# Minibinder mutations against a bacterial DUF433 domain-containing protein

The binder covered a helical stretch of a bacterial DUF433 domain-containing protein, where leucines and isoleucines lay among many arginines, along with neighboring loops.

Target sequence: MVTKPVPLHLDAAGVLRVGNTLVSLDSVLAAFHDGATPEETVQQYDTISLADVYAVISYYLEHQQDIDTYLAARRTQREQLRQDIETRHPPHGIRQRLLARRKQA

Starting 93-residue minibinder: GKKYRIEIEPIDIPGFLVARVKILDENGEVLAEASILYGDFSDIDPDDYDLEDEFEDYVVVIELPEGEPDVIIKKFLKISLLVAKELIEDLNQ

Modelled complex:
Amino acid sequence: MVTKPVPLHLDAAGVLRVGNTLVSLDSVLAAFHDGATPEETVQQYDTISLADVYAVISYYLEHQQDIDTYLAARRTQREQLRQDIETRHPPHGIRQRLLARRKQA
Amino acid sequence: GKKYRIEIEPIDIPGFLVARVKILDENGEVLAEASILYGDFSDIDPDDYDLEDEFEDYVVVIELPEGEPDVIIKKFLKISLLVAKELIEDLNQ
């Protein structure tokens, strides 16, 4: 029997990436938690394969505690970075304004 | 309306994708700027916006490495342009 490794690798900065791409596990799992299907996820991130998305979601579901701990640490690091770089140039409500003016399908 | 330049400068911070977005006047003076992290905007799909129509009258300067940028870099550049448009709207109010 041959097992296939999960298509995740840890880059030099300590970020888990999907396959041989720059797409982070954070991004794929955020889409998953927002209700996106793997098929919808590969439309957004067209450098990753559908098989890899299914594989990393399956891996997440079997290792939720460890992966959630990793994701929490990533969120903490991102919040610290945001505070460090926004002291002079805050993006005042821009995200909410972009969401409000999306095209409707 | 006014003529603006838009500069998008990637910031190299290991483990994160960050850009500085600047709006400049025709003399090169910075009128507005913001720094954005990709992770705060990763759920924004640039295809939900008509970028070509939004910027047909603007000069856009983007610093890119040699070669074809990754899909994430391309997505972030499009998001950075959407942010630039919001900064311009603030200047025009």

All structures and binding effects here were computed, so however plausible, they remain unmeasured predictions. Each mutant was made from and compared with the parent, the best design at that point. Mutated residues belong to the binder, and the residues they contact belong to the target.

## Phe41→Trp, Pro69→Ser and Ile72→Val

Phe41, in a loop, lay against the target's Arg95 and Leu98. Loop residue Pro69 had no lasting contact, and helical Ile72 rested on Tyr45. The mutant ranked better and became the parent.

In a shifted pose, Trp41 also reached Ile94, Ser69 met Val23, and binder Val71 took over at Tyr45. The larger ring may have covered the hydrophobic patch more fully, though no mutation was tested alone.

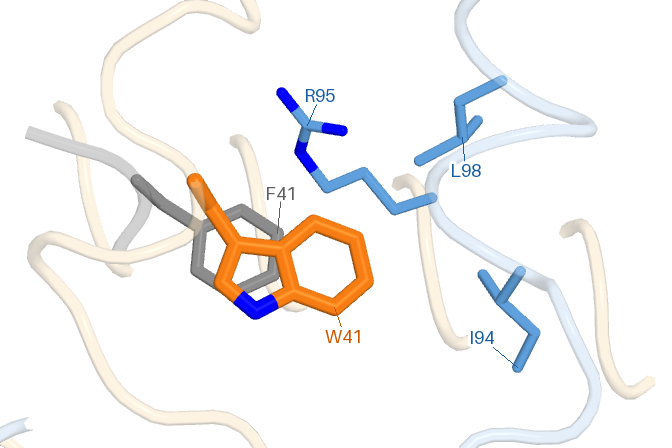
Phe41→Trp beside Ile94, Arg95 and Leu98, with the old side chain gray, the new one orange and target residues blue. Here and below, any dashes link polar atoms that lie close in one sampled model; the discussion ignores those that don't recur across predictions.

## Glu33→Gln, Glu68→Gln and Asp70→Val

Strand residue Glu33 grazed the target's His89, loop residue Glu68 formed a salt bridge with Arg17, and helical Asp70 had no stable partner. The modelled interaction got far weaker.

Gln33 settled against His89, but the Arg17 bridge disappeared, as did binder Val71's contact with Tyr45. Val70 only brushed Asp46. This mutant alone could not show which change was responsible.

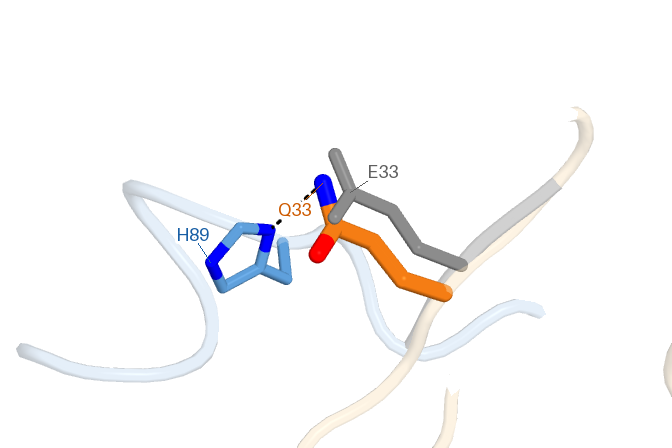
Glu33→Gln beside the target's His89.

## Pro14→Asn

Pro14, in a loop, only skimmed the target's Ala13. Replacing it was expected to enhance affinity, and the mutation was carried forward.

The Asn14 backbone took over a hydrogen bond to Arg74 from binder Gly15, while binder Asp12 gained a salt bridge with Arg17. A flexible, polar residue may have let this loop settle better than proline did.

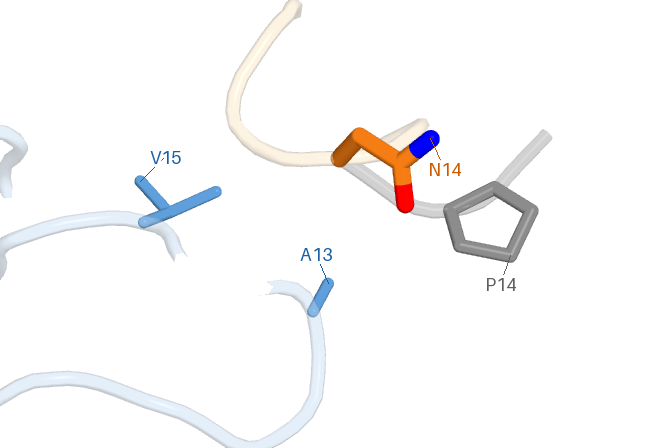
Pro14→Asn near the target's Ala13 and Val15.

## Asp43→Glu

Loop residue Asp43 formed a salt bridge with the target's Arg95. The ranking hardly moved, and the parent stayed. Glu43 kept the bridge, suggesting that either acid could reach the flexible arginine.

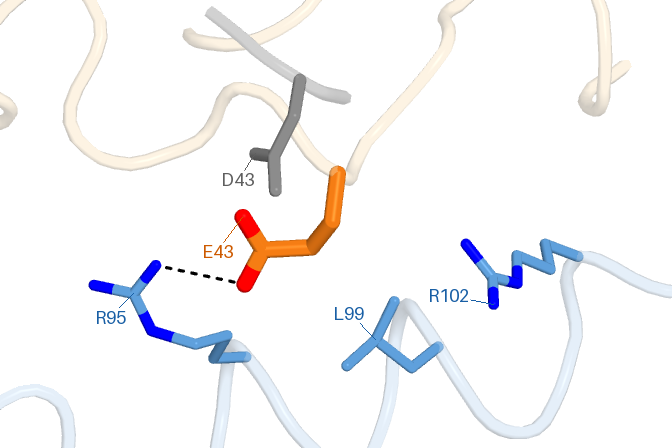
Asp43→Glu near the target's Arg95, Leu99 and Arg102, with the old binder laid onto the new pose.

## Ile13→Phe, Leu37→Lys and Tyr38→Phe

On the binder's strands, Ile13 contacted the target's Leu81, and Leu37 lay against Arg78 and Arg82. Loop residue Tyr38 grazed Gln44. This mutant ranked far worse.

It could not be placed reliably, so its contacts were unknown. A lysine beside those arginines might have been repelled, but the other mutations could also have contributed.

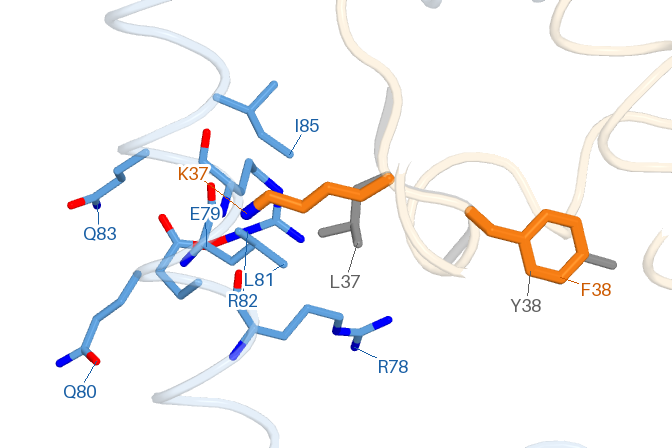
Leu37→Lys and Tyr38→Phe near the target's Arg78, Leu81 and Arg82, with the mutant laid onto the earlier design's pose.

## Ser35→Pro, Ile44→Val and Ser69→Glu

Strand residue Ser35 touched the target's Ile85 and made a backbone hydrogen bond with His89. In the loops, Ile44 contacted Leu99 and Ser69 hydrogen-bonded to Asp46. Predicted affinity was essentially unchanged, and the parent was retained.

Pro35 lay against Ile85 and His89 without the hydrogen bond, while Val44 and Glu69 made only glancing contacts. New backbone bonds to the target's Arg78 and Gln44 may have offset the losses.

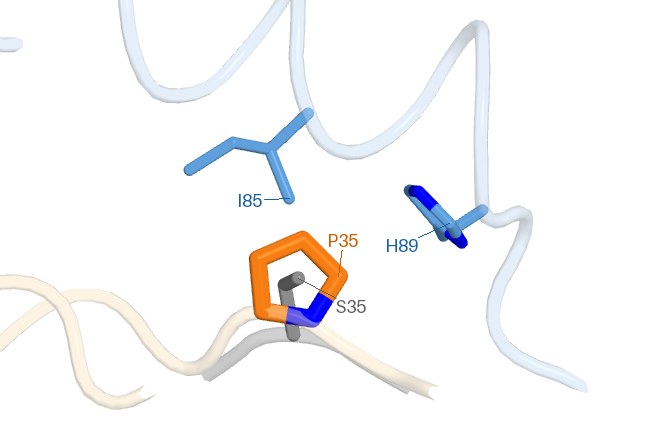
Ser35→Pro beside the target's Ile85 and His89.

## Glu33→Gln, Gly39→Ser and Glu68→Gln

In this parent, Glu33 hydrogen-bonded to the target's His89, loop residue Gly39 skimmed Arg78, and Glu68 brushed Leu22 and Thr47. The modelled interaction became far stronger, and all three mutations were kept.

Gln33 preserved the His89 bond, while Ser39 and Gln68 remained peripheral. Nearby, binder Gly67 and Ser69 gained hydrogen bonds to the backbone of the target's Leu22 and Gln44, respectively. Better seating of that loop may have helped, but the contacts did not clearly explain so large a gain. Both glutamines had appeared in an earlier, much weaker mutant, casting suspicion on its Asp70→Val, although the parent also differed.

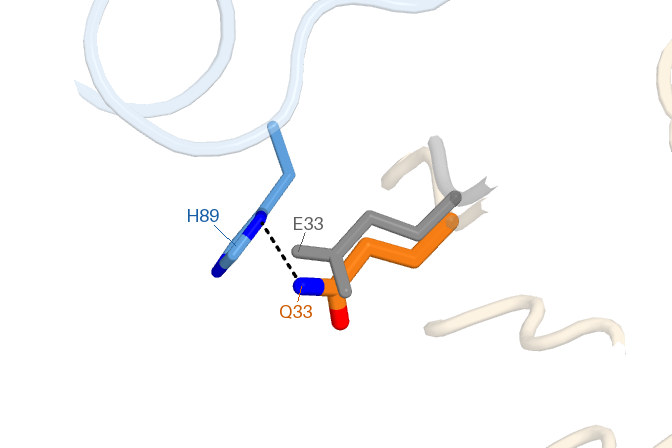
Glu33→Gln next to the target's His89.

## Asp40→Tyr, Asp47→Trp and Val83→Ile

Loop residue Asp40 formed a salt bridge with the target's Arg82 and a backbone hydrogen bond to Arg95. Asp47, also in a loop, grazed Lys103, and helical Val83 contacted Ile94. Together, the mutations were expected to reduce affinity and were dropped.

Tyr40 lay against Arg78 and Arg82 and hydrogen-bonded to Glu79, but the salt bridge was gone. Trp47 and Ile83 found no new partners. Removing acids near this basic surface was a plausible cause.

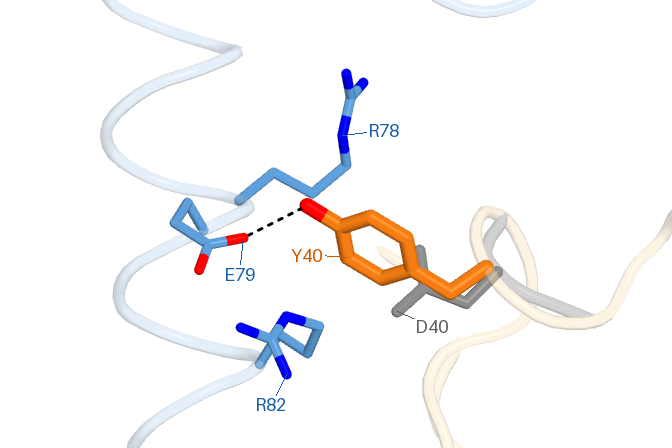
Asp40→Tyr among the target's Arg78, Glu79 and Arg82.

## Ile13→Lys, Asp43→Glu and Asp70→Val

Ile13 now only skimmed the target's Leu81, and Asp43 paired with Arg95. Asp70 made a backbone hydrogen bond to Asp46, despite their like charges. The mutant ranked worse than the parent.

Lys13 rested on Leu81, Glu43 kept the bridge, and Val70 kept the backbone bond. The contacts did not explain the decline, but valine at position 70 had now appeared in two weaker mutants.

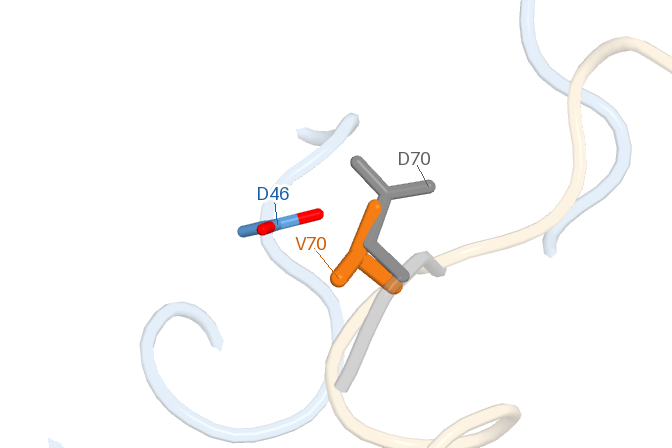
Asp70→Val beside the target's Asp46.

## Asp43→Glu in the current parent

Asp43, still bridged to the target's Arg95, was again lengthened on its own. The modelled interaction was about as strong as before, and the parent stood. Glu43 maintained the bridge, so the extra length again seemed unimportant.

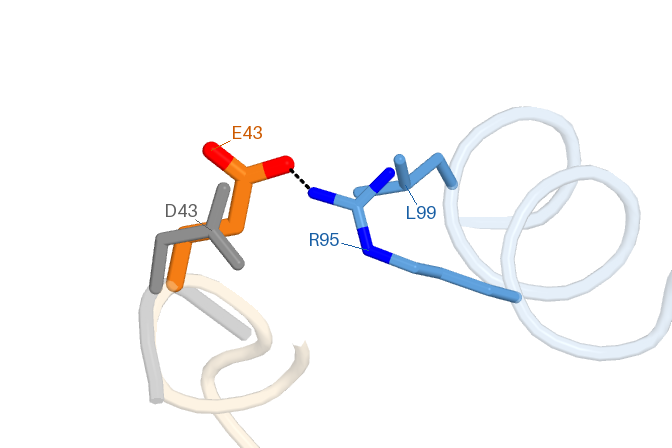
Asp43→Glu near the target's Arg95 and Leu99.

## Asn14→Glu, Phe16→Trp and Gln33→Phe

Asn14 touched the target's Ala13 and bonded to Arg74 through its backbone. Strand residue Phe16 lay among Arg74, Gln77, Arg78 and Leu81, and Gln33 hydrogen-bonded to His89. The mutant ranked level with the parent and was not adopted.

Glu14 preserved both contacts, Trp16 traded Gln77 for Asp26, and Phe33 touched His89 without a hydrogen bond. These sites may have been tolerant, or gains and losses may have cancelled.

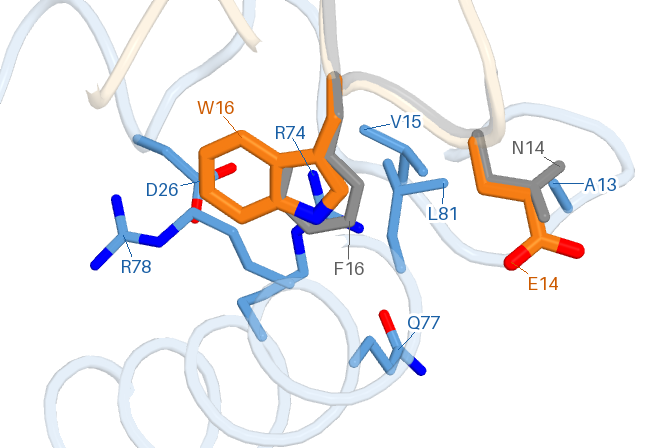
Phe16→Trp and Asn14→Glu near the target's Ala13, Asp26, Arg74, Arg78 and Leu81.

## Ile13→Lys

Ile13 had only a light contact with the target's Leu81. Lysine left predicted affinity about the same and was not kept.

Lys13 lay against Leu81 but approached the like-charged Arg88, perhaps cancelling any benefit. With Ile13→Lys and Asp43→Glu each neutral alone, Asp70→Val was the likeliest liability in the mutant combining them.

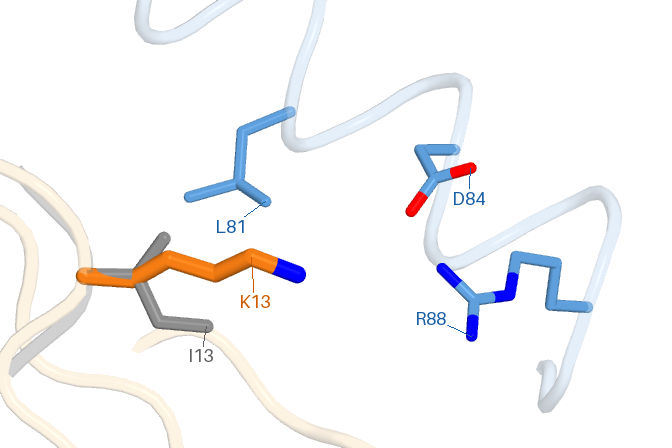
Ile13→Lys near the target's Leu81, Asp84 and Arg88.

## Gly15→Ala, Gln33→Met and Asp40→Ser

Loop residue Gly15 skimmed the target's Val15, Arg17, Ser24 and Arg74. Gln33 hydrogen-bonded to His89, and Asp40 paired with Arg82. This combination weakened the modelled interaction.

Ala15 added no contacts, Met33 lost the hydrogen bond, and Ser40 lost the salt bridge. As with Tyr40, the missing charge may have mattered, though neither replacement was isolated.

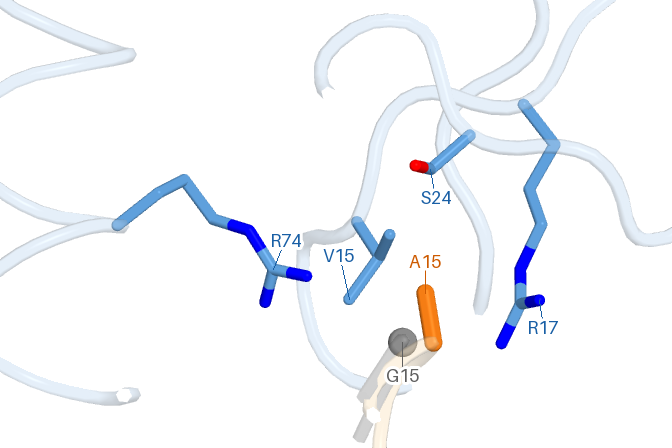
Gly15→Ala near the target's Val15, Arg17, Ser24 and Arg74.

## Pro65→Ile

Pro65, in a loop, brushed the target's Leu22. No real change in ranking followed, so proline stayed. Ile65 made firmer contact with Leu22, but extra hydrophobic contact here apparently added little.

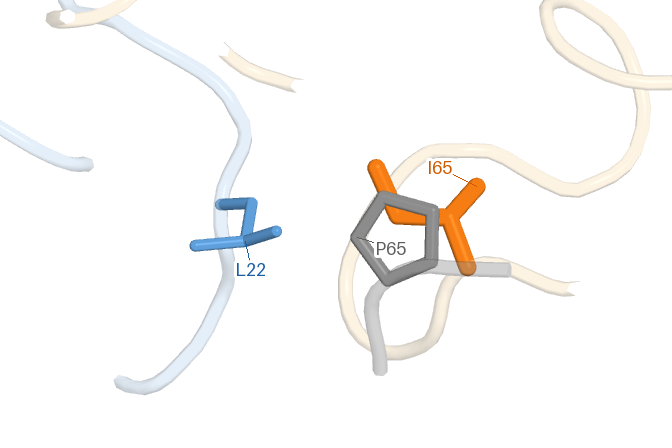
Pro65→Ile beside the target's Leu22.

## Asn14→Leu

Asn14 rested on the target's Ala13, with its backbone bonded to Arg74. Leucine was expected to reduce affinity and was set aside.

Leu14 kept the Arg74 bond but lost Ala13, and binder residues 67, 69 and 70 lost hydrogen bonds to the target's Leu22 and Asp46. The backbone bond was evidently not enough. Since glutamate had been tolerated alongside other changes, this position probably preferred a polar side chain.

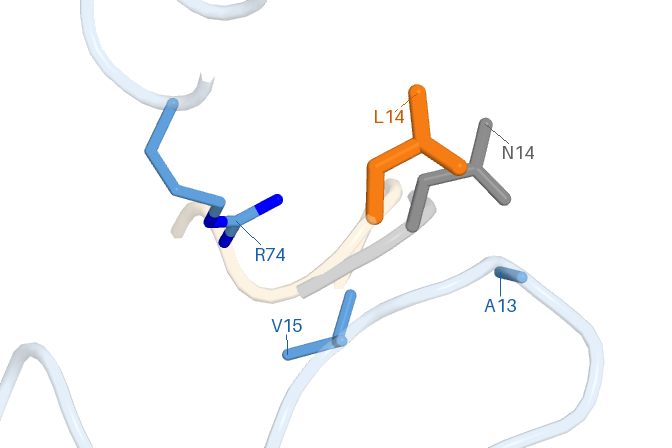
Asn14→Leu near the target's Ala13, Val15 and Arg74.

## Ile44→Val

Ile44 lay against the target's Leu98. Shortening it left the modelled interaction much as it was, and the parent remained. Val44 merely grazed Arg95 and Leu99, suggesting that the original contact contributed little.

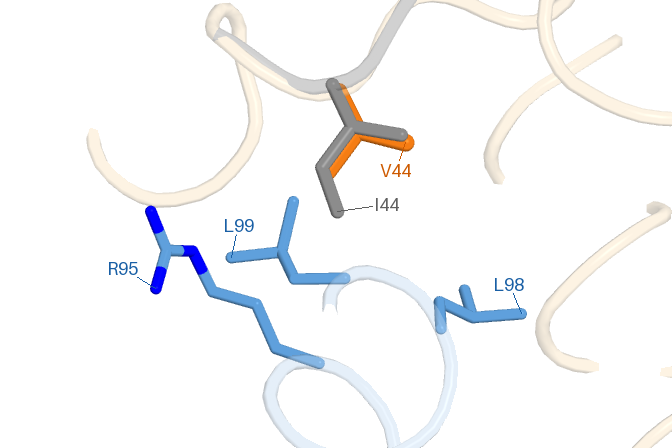
Ile44→Val near the target's Arg95, Leu98 and Leu99.

## Asp12→Tyr, Glu86→Trp and Asp90→Gly

Strand residue Asp12 formed a salt bridge with the target's Arg17. On the binder's helix, Glu86 contacted Ile94 and Leu98 and paired with Arg97 and Arg101, while Asp90 also paired with Arg97. The mutant ranked far worse.

Tyr12 and Gly90 had no lasting partners, and Trp86 lay against Ile94 and Arg97. Losing these salt bridges together probably drove the decline, and glycine may also have loosened the helix.

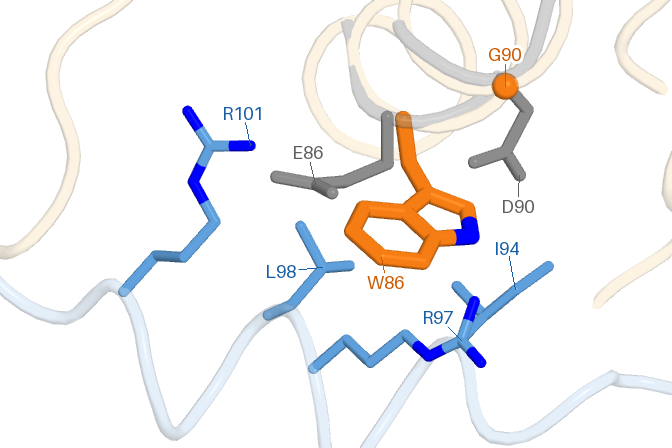
Glu86→Trp and Asp90→Gly near the target's Ile94, Arg97, Leu98 and Arg101.

## The final design and what the predictions favored

The best design carried Pro14→Asn, Glu33→Gln, Gly39→Ser, Phe41→Trp, Glu68→Gln, Pro69→Ser and Ile72→Val. It ranked far better than the start, with a confidently predicted interface.

Final sequence: GKKYRIEIEPIDINGFLVARVKILDENGEVLAQASILYSDWSDIDPDDYDLEDEFEDYVVVIELPEGQSDVVIKKFLKISLLVAKELIEDLNQ

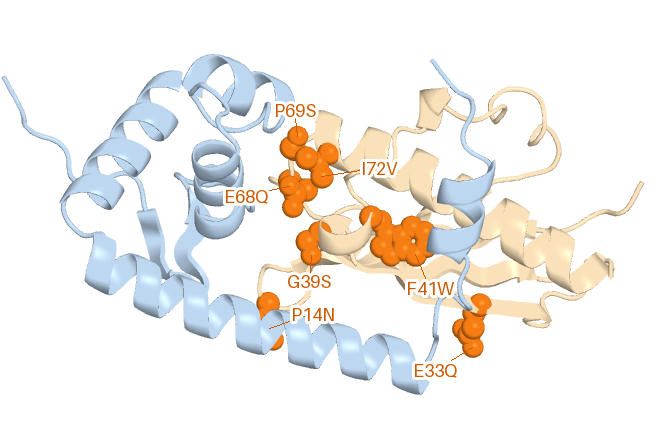
The final complex, with the target pale blue, the binder pale orange and side chains that differ from the start as orange spheres.

The predictions favored hydrophobic contacts bordered by acids. Binder Phe16 covered the target's Leu81, while Trp41, Tyr49, Leu82, Val83 and Leu87 covered the patch around Ile94 and Leu98. Acids at binder positions 12, 40, 43, 86 and 90 paired with target arginines, and either aspartate or glutamate served at 43.

A polar residue was favored at binder position 14. The best design also had Gln33 bonded to the target's His89, and residues 67, 69 and 70 hydrogen-bonded to the target's loops and the adjoining helix. Leucine at 14 was disfavored on its own. Evidence from combined mutations also argued against valine at 70, lysine at 37, and removing the acids that faced the target's arginines.